Designing a minibinder for a bacterial glutamine cyclotransferase

The target, a bacterial glutamine cyclotransferase or possibly one domain of it, has this sequence: MGGLTHNDKSIYKSDGTEKIWLLNPETLVEEEYIQVFTNKGKIIGINEMEWIDGKIFANRYQKDGVAIINPKNGAVIGVIDFSPLKKLVTQHDG

The starting binder, 84 residues long, has this one: QSAARQIRLLIEYFFALAKRVKDPKKLARIIVRSLVRFFEGLPDLSKEDVNELREALEAIMKKFGIDDDEVKKALKRLKKKKAQ

Computed backbone of the complex, before any changes:
């Protein structure tokens, strides 16, 4: 499944891939998309999202943080990293 | 101790970030949902770790006026896993 968020102009939908779709606000048809990426490549599993201060904050299915995404091009511009909490239980196997 | 410290550091980072955003309630909502889902994916959590998470999430939700049934349900699932 995925997530939805919006600003005053656009509706954004994730589908668990690396894409965030831009929907027509009247018809809800997927018209365009951005692809979420870092300098290491595309980031799959985009799930729940919120629109905050002109940016998309998104988590990933079964992953360890919240990405802060530039909605114009999909670049990850920040991360809230939960991975230090994995030391409590088992080694992360990526 | 280590769990409580790491959770506290993450929460302090969240509060610092929340001061810089215009809609900290939306930030709080994505954080509490993301954190509880992350914990559900971790094996072998202790009862103390689950309790520390619960206290932190409830504090955030109270501070920002969030009533999130999905977070509450997820916390119940985590407690059941440890009460076994």
């Amino acid at each position: 499944m995925g997530g939805l968020t919006h600003n005053d102009k656009s509706i954004y939908k994730s589908d668990g891939t690396e894409k965030i779709w831009l929907l027509n606000p009247e018809t809800l048809v997927e018209e365009e998309y951005i692809q979420v990426f870092t300098n290491k490549g595309k980031i799959i599993g985009i799930n729940e999202m919120e629109w905050i201060d002109g940016k998309i904050f998104a988590n990933r299915y079964q992953k360890d943080g919240v990405a802060i995404i530039n909605p114009k091009n999909g670049a990850v511009i920040g991360v809230i990293d939960f991975s230090p909490l994995k030391k409590l239980v088992t080694q992360h196997d990526g | 101790q280590s769990a409580a410290r790491q959770i506290r550091l993450l929460i302090e980072y969240f509060f610092a970030l929340a001061k810089r955003v215009k809609d900290p309630k939306k930030l709080a909502r994505i954080i509490v949902r993301s954190l509880v889902r992350f914990f559900e994916g971790l094996p072998d959590l202790s009862k103390e770790d689950v309790n520390e998470l619960r206290e932190a999430l409830e504090a955030i939700m109270k501070k920002f006026g969030i009533d999130d049934d999905e977070v509450k349900k997820a916390l119940k699932r985590l407690k059941k896993k440890k009460a076994q």

The target site has strands bearing acidic E48 and E50, polar N59 and hydrophobic I52, F57, V66 and I80. Target D53 and D64 lie in loops, and a helical stretch presents F82, L85 and V89. The binder meets this surface mainly with its first two helices and adjoining loops.

Nothing here comes from a binding experiment; every structure and outcome is computed. Each trial mutates the binder and is compared with the baseline, the best design up to that point.

Trial 1. What does Y13R do in the first helix?

Prediction: it is harmless, and the baseline stays. The tyrosine rests against target I80, whereas the arginine finds no lasting partner. The ring's contact appears dispensable.

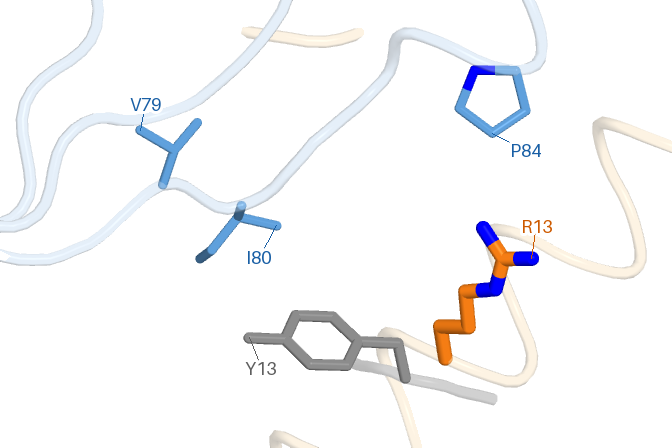
Y13R near target V79, I80 and P84, with the old side chain gray, the new one orange and target residues blue. Only one of the repeated predictions is pictured each time, with dashes for its possible hydrogen bonds; the text follows the consensus of the predictions, so the two can differ.

Trial 2. How does K26L/F38L fare in the second helix?

Prediction: it scores below the baseline and is dropped. L26 keeps the lysine's contacts with target E50 and I52, but lacks a positive charge to complement E50. L38 still meets target D64, F82 and L85, while losing the phenylalanine's reach to K86. Either loss could be responsible.

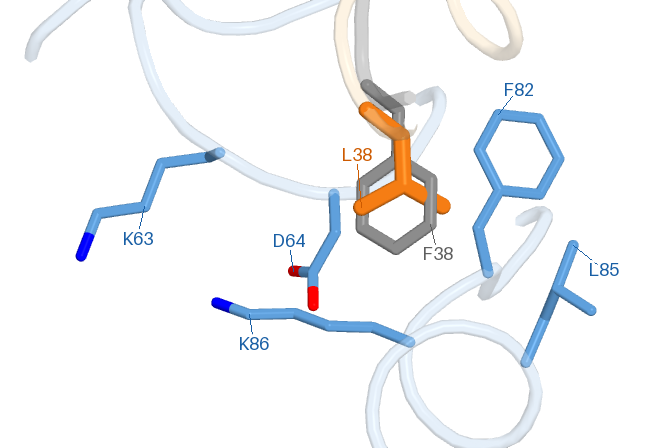
F38L with target K63, D64, F82, L85 and K86.

Trial 3. What about V21A/L35F, which shrinks a loop residue and enlarges one in the second helix?

Prediction: the pair weakens binding and is set aside. Alanine gives up the valine's contact with target I52, while F35 keeps target F82 and adds L85. Binder I7 and F14 join the interface, but L10 leaves target F82, L17 leaves target I80, and K22 loses its backbone hydrogen bond to target D53. A loosened loop or a ring that displaces its neighbours could explain the decline.

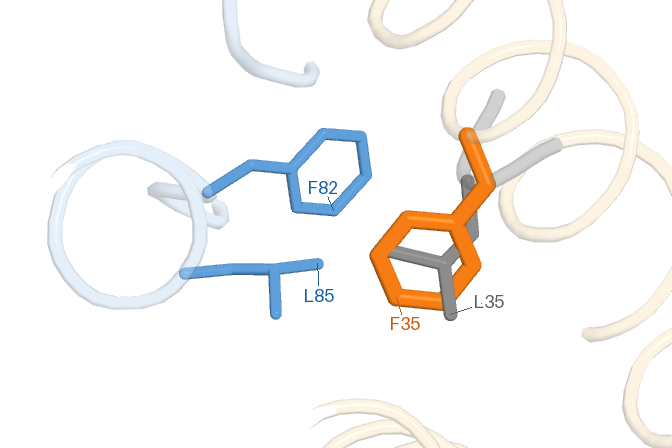
L35F beside target F82 and L85.

Trial 4. What happens with Y13R/K22S?

Prediction: the design is superior by the score and becomes the baseline. R13 trades the tyrosine's contact with target I80 for a glancing one with D81. In the loop, S22 preserves the backbone hydrogen bond to target D53 and adds a side-chain bond, as a short hydroxyl can do with a nearby carboxylate. Since Y13R alone makes no difference, the serine is the likelier source of the gain.

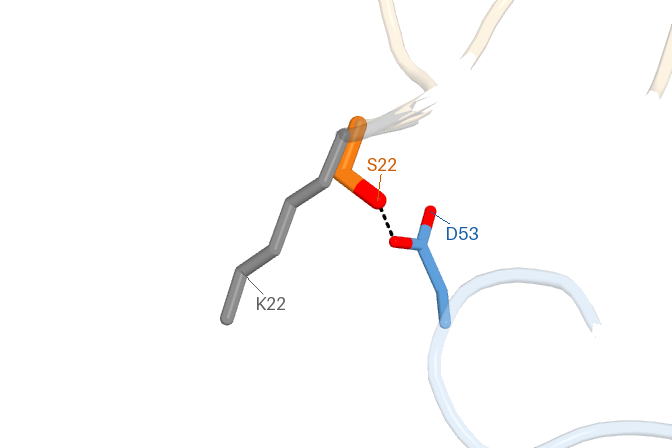
K22S next to target D53.

Trial 5. Does R20K matter in the first helix?

Prediction: it scores level with the baseline and is not kept. Both side chains are positive and only graze target D53, so little changes chemically.

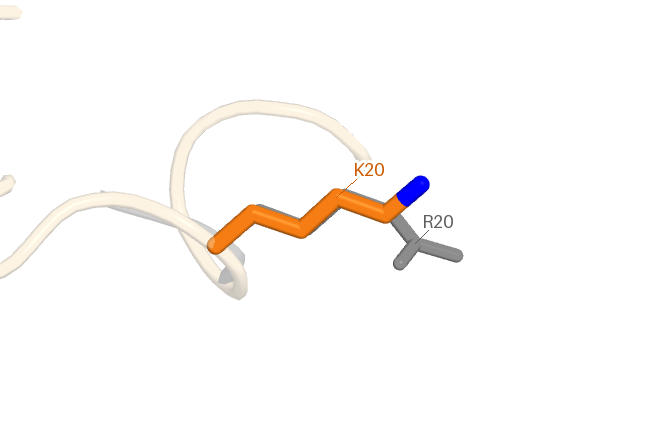
R20K, with no target residue near enough to draw.

Trial 6. How does I30Y/L45S, in the second helix and the following loop, compare?

Prediction: it is less likely to bind, by the model, and is discarded. Y30 retains the isoleucine's contacts with target E48, M49, E50 and V66, adds F57, and hydrogen-bonds to the backbone at E48 and N59. S45 sits against target V89, which the leucine only skims. Binder K26 gains a salt bridge to target E50, but R33 loses its bridge to target E48 and S34 its hydrogen bond to target N59. The bulky ring may disrupt these polar pairings, though the serine could also contribute.

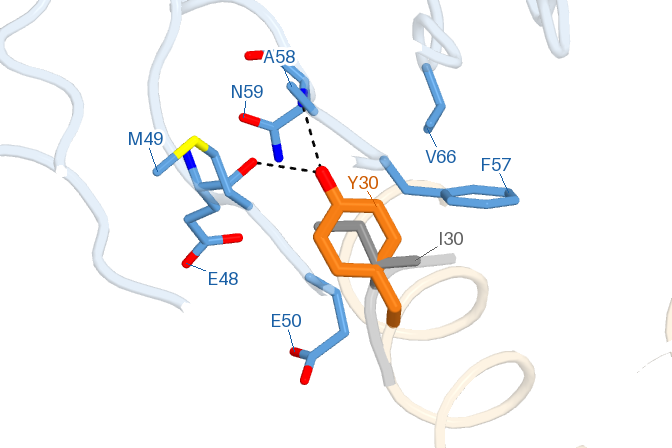
I30Y among target E48, M49, E50, F57, A58, N59 and V66.

Trial 7. What does I31F do in the second helix?

Prediction: it strengthens binding and joins the baseline. Both residues touch target I80 and F82, and the broader ring plausibly covers this hydrophobic patch more fully. Next door, binder I30 shifts away from target E48 and V66 toward A58.

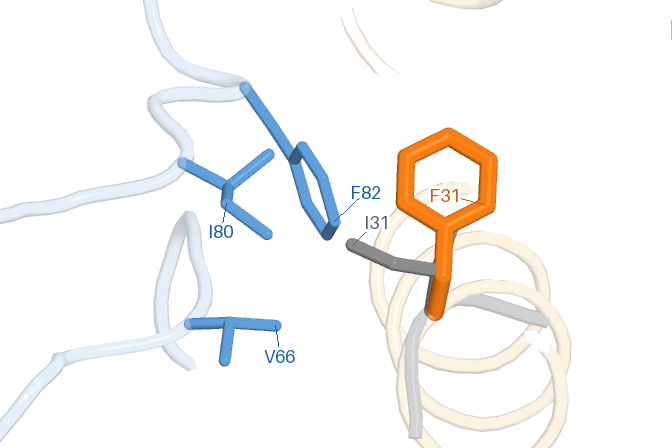
I31F with target V66, I80 and F82.

Trial 8. How does the second helix respond to S34I/F38Y?

Prediction: the pair scores far below the baseline and is rejected. I34 keeps the serine's contacts with target N59 and F82 and adds V66, but cannot make its hydrogen bond to N59. Y38 stays against target D64, F82 and L85 while losing K86. Stranding a polar target group, or forcing a hydroxyl into a snug site, could be costly; the trial cannot separate the two.

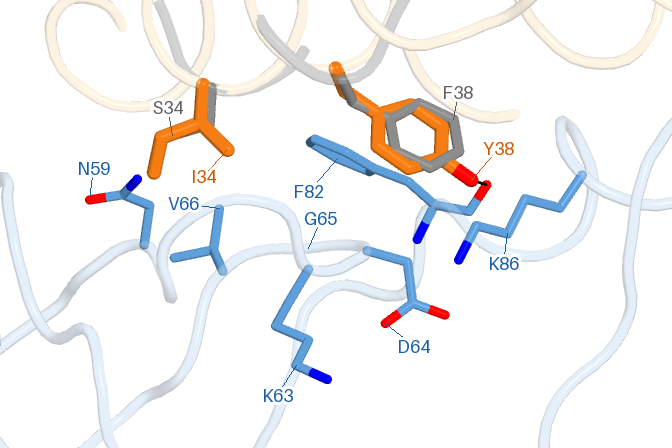
S34I and F38Y with target N59, K63, D64, G65, V66, F82 and K86.

Trial 9. What comes of S2K/L10E, near the binder's amino terminus?

Prediction: the score holds steady, as does the baseline. K2 lies against target L88, which the serine merely brushes. E10 meets target L85 in place of the leucine's partner, F82. Binder R37 gains contact with target E48, and binder L45 with target V89, so gains and losses may cancel.

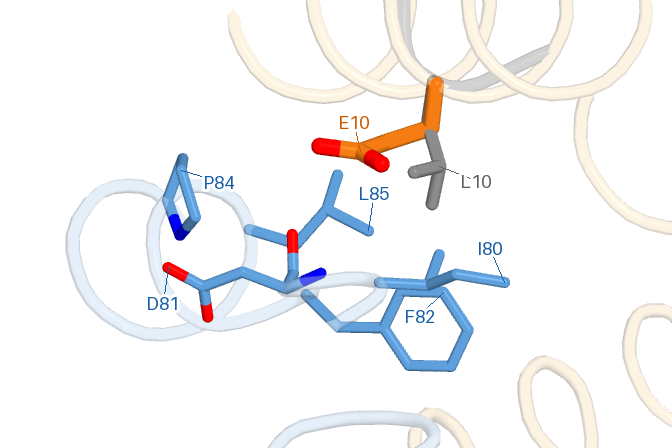
L10E near target I80, D81, F82, P84 and L85.

Trial 10. Does the charge reversal K79E in the fourth helix register?

Prediction: it is neutral and is not retained. Neither side chain engages the target consistently, which probably explains the indifference.

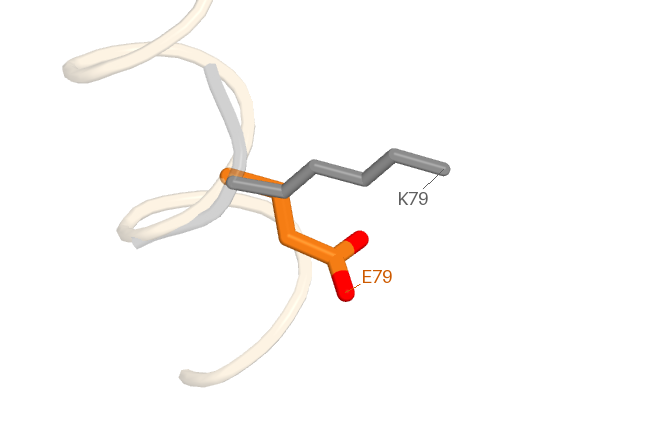
K79E, with no target residue within drawing distance.

Trial 11. What of K25E/D49A, in the second and third helices?

Prediction: the pair leaves binding much as it is, and the baseline stands. Position 25 stays clear of the target with either charge. Binder D49 has no regular partner, and its replacement only just reaches target L88.

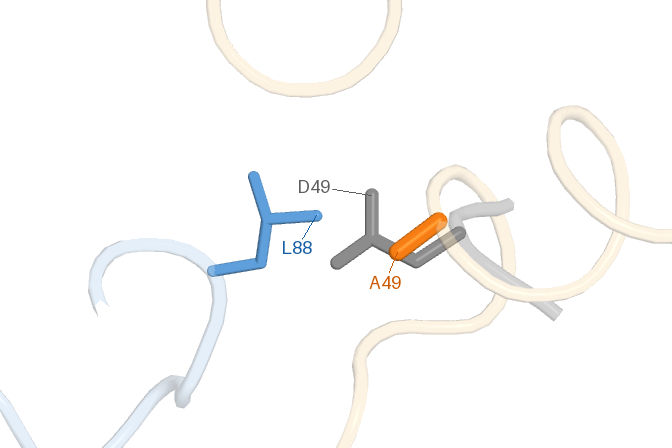
D49A near target L88.

Trial 12. How does arginine compare with lysine in K26R?

Prediction: they score about equally, so lysine stays. Both lie along target E50 and I52 and hydrogen-bond to the backbone of W51. Arginine adds a salt bridge to E50, perhaps worth little because binder R29 already pairs with that glutamate in the starting design.

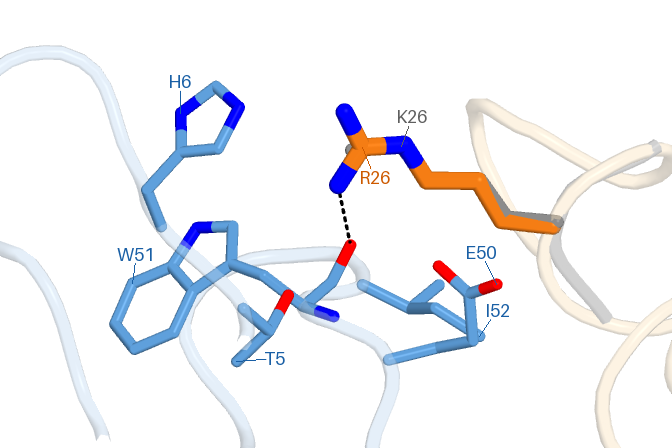
K26R with target T5, H6, E50, W51 and I52.

Trial 13. What do the two leucines of V21L/I30L bring?

Prediction: together they are helpful, and both enter the baseline. The longer L21 keeps target I52 and reaches F57. L30 retains target F57 and A58, exchanging M49 and E50 for E48, N59 and V66. Binder R13 now touches target I80 and hydrogen-bonds to the backbone of V79, while binder L27 leaves target I52. A closer fit over the strands is a reasonable explanation, but neither mutation can claim it alone.

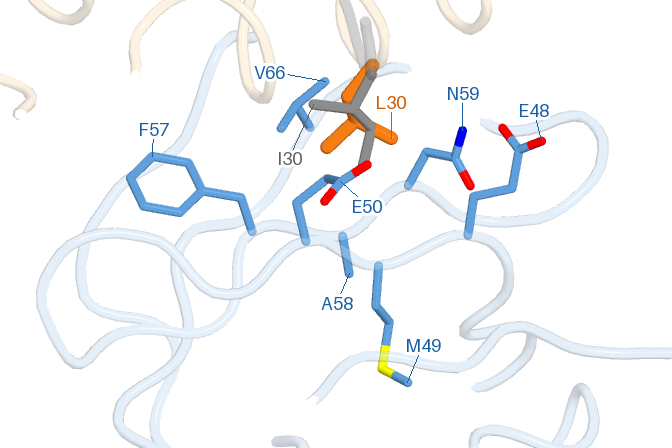
I30L among target E48, M49, E50, F57, A58, N59 and V66.

Trial 14. What does F38L do on its own?

Prediction: it is harmless, though not adopted. Leucine loses target D64 but keeps F82, L85 and K86, so a ring seems unnecessary here. This casts suspicion on K26L in trial 2, although the baseline has changed since then.

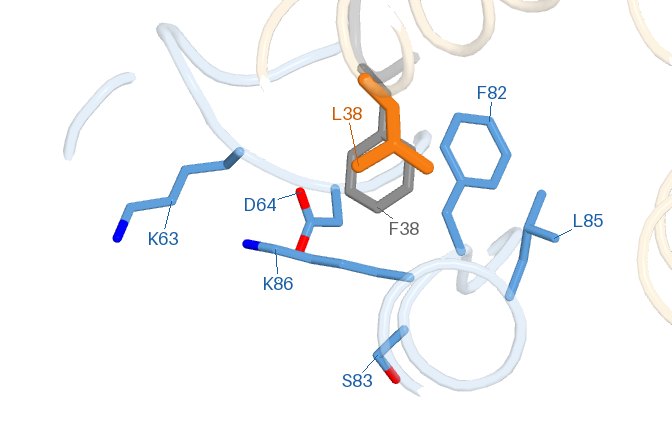
F38L with target K63, D64, F82, S83, L85 and K86.

Trial 15. How do the adjacent mutations L30F/F31K fare?

Prediction: they weaken binding sharply and are abandoned. F30 picks up target M49 and E50 but loses N59. K31 keeps target I80 and loses F82, bringing a charge to a hydrophobic patch. The first helix also shifts, with binder L10 leaving target F82 and binder R13 losing its bond to target V79. The cost of burying a lysine is a plausible cause, as is crowding by the ring at 30.

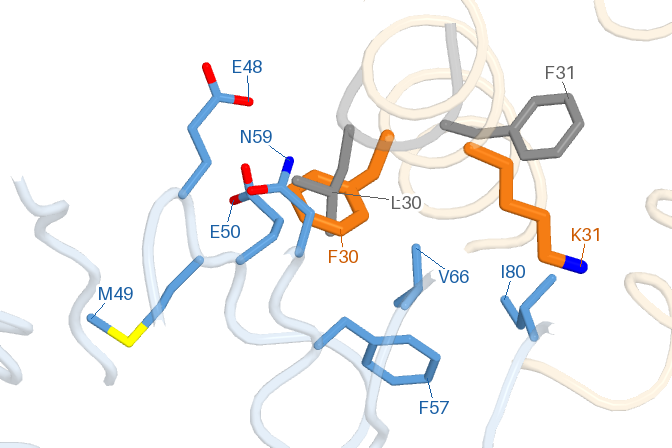
L30F and F31K with target E48, M49, E50, F57, N59, V66 and I80.

Trial 16. What follows from E70D in the fourth helix?

Prediction: the score hardly moves, and the baseline keeps E70. That glutamate lies near the equally negative target E48, and the shorter aspartate withdraws. Any repulsion is apparently mild.

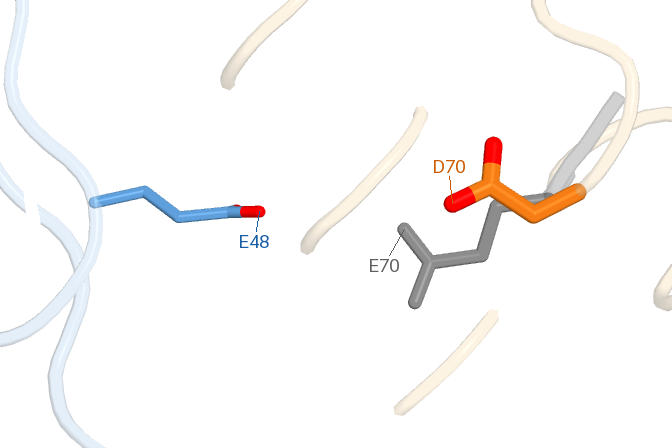
E70D and target E48.

Trial 17. What is the effect of F39R in the second helix?

Prediction: the design is about as likely to bind, by the model, and the baseline is unchanged. Arginine forfeits the ring's contact with target L85. Binder I7 moves onto L85 and binder L45 onto target V89, which may compensate.

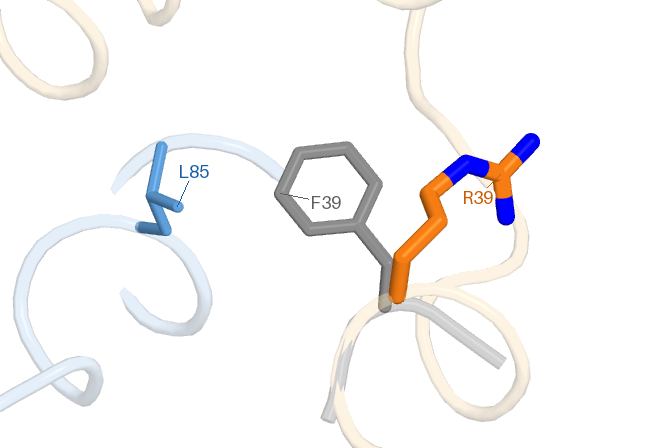
F39R near target L85.

Trial 18. How does S2Q/F31L compare?

Prediction: it is inferior by the score and is dropped. Q2 makes firmer contact with target L88 than serine does. L31 holds target F82 but no longer spans to I80. Binder L27 moves onto I80, yet R13 leaves it, L10 leaves target L85 and L17 leaves target I68. With trial 7, this suggests the ring at 31 matters, though S2Q is not tested separately.

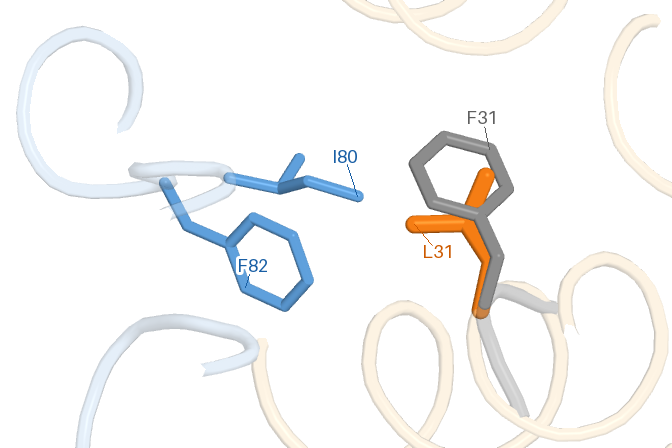
F31L beside target I80 and F82.

Trial 19. Does A59E, in the third helix, change anything?

Prediction: it has no appreciable effect and is left out. Neither alanine nor glutamate settles against the target, so the added charge has no evident partner.

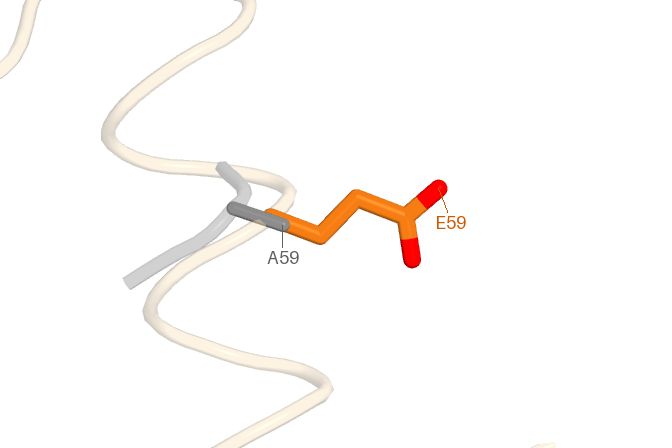
A59E, with no target residue close enough to show.

The best design overall carries Y13R/V21L/K22S/I30L/I31F. It scores far above the start, and the model is confident of its interface. Its sequence is: QSAARQIRLLIERFFALAKRLSDPKKLARLFVRSLVRFFEGLPDLSKEDVNELREALEAIMKKFGIDDDEVKKALKRLKKKKAQ

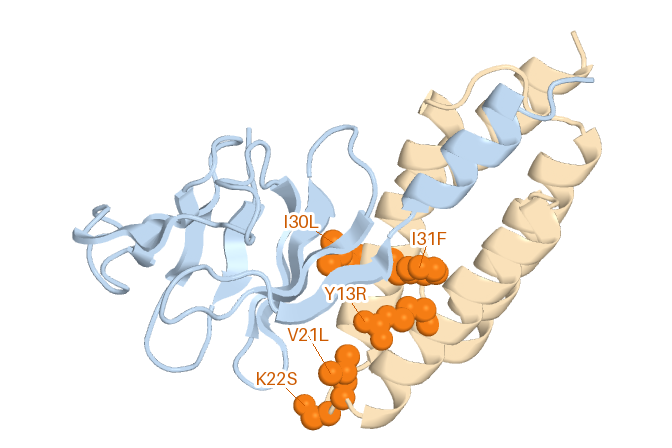
The final complex, with the target pale blue, the binder pale orange and side chains that differ from the start as orange spheres.

What does this target want from a binder? The predictions favor a hydrophobic centre shaped to its strands and neighbouring helix. Phenylalanine at binder position 31 spans target I80 and F82, with the clearest single-mutation support. Leucines at 21 and 30, favored as a pair, cover target I52, F57 and V66. Binder L35 and F38 lie over target F82, and leucine also serves at 38.

Around that centre, the predictions favor small hydrogen-bonding residues and positive charges. Binder S22 pairs with target D53, and binder S34 with target N59. Lysine or arginine suits position 26 beside target E50. Binder R29 bridges to target E50, and R33 and R37 to target E48, although these arginines are never mutated.

The mutations to avoid, with the caution that each is tested only in a pair, are aromatic rings at 30 or 35, lysine or leucine at 31, alanine at 21, leucine at 26, and the S34I/F38Y combination. Charge changes away from the interface, at binder positions 25, 59 and 79, offer no predicted gain.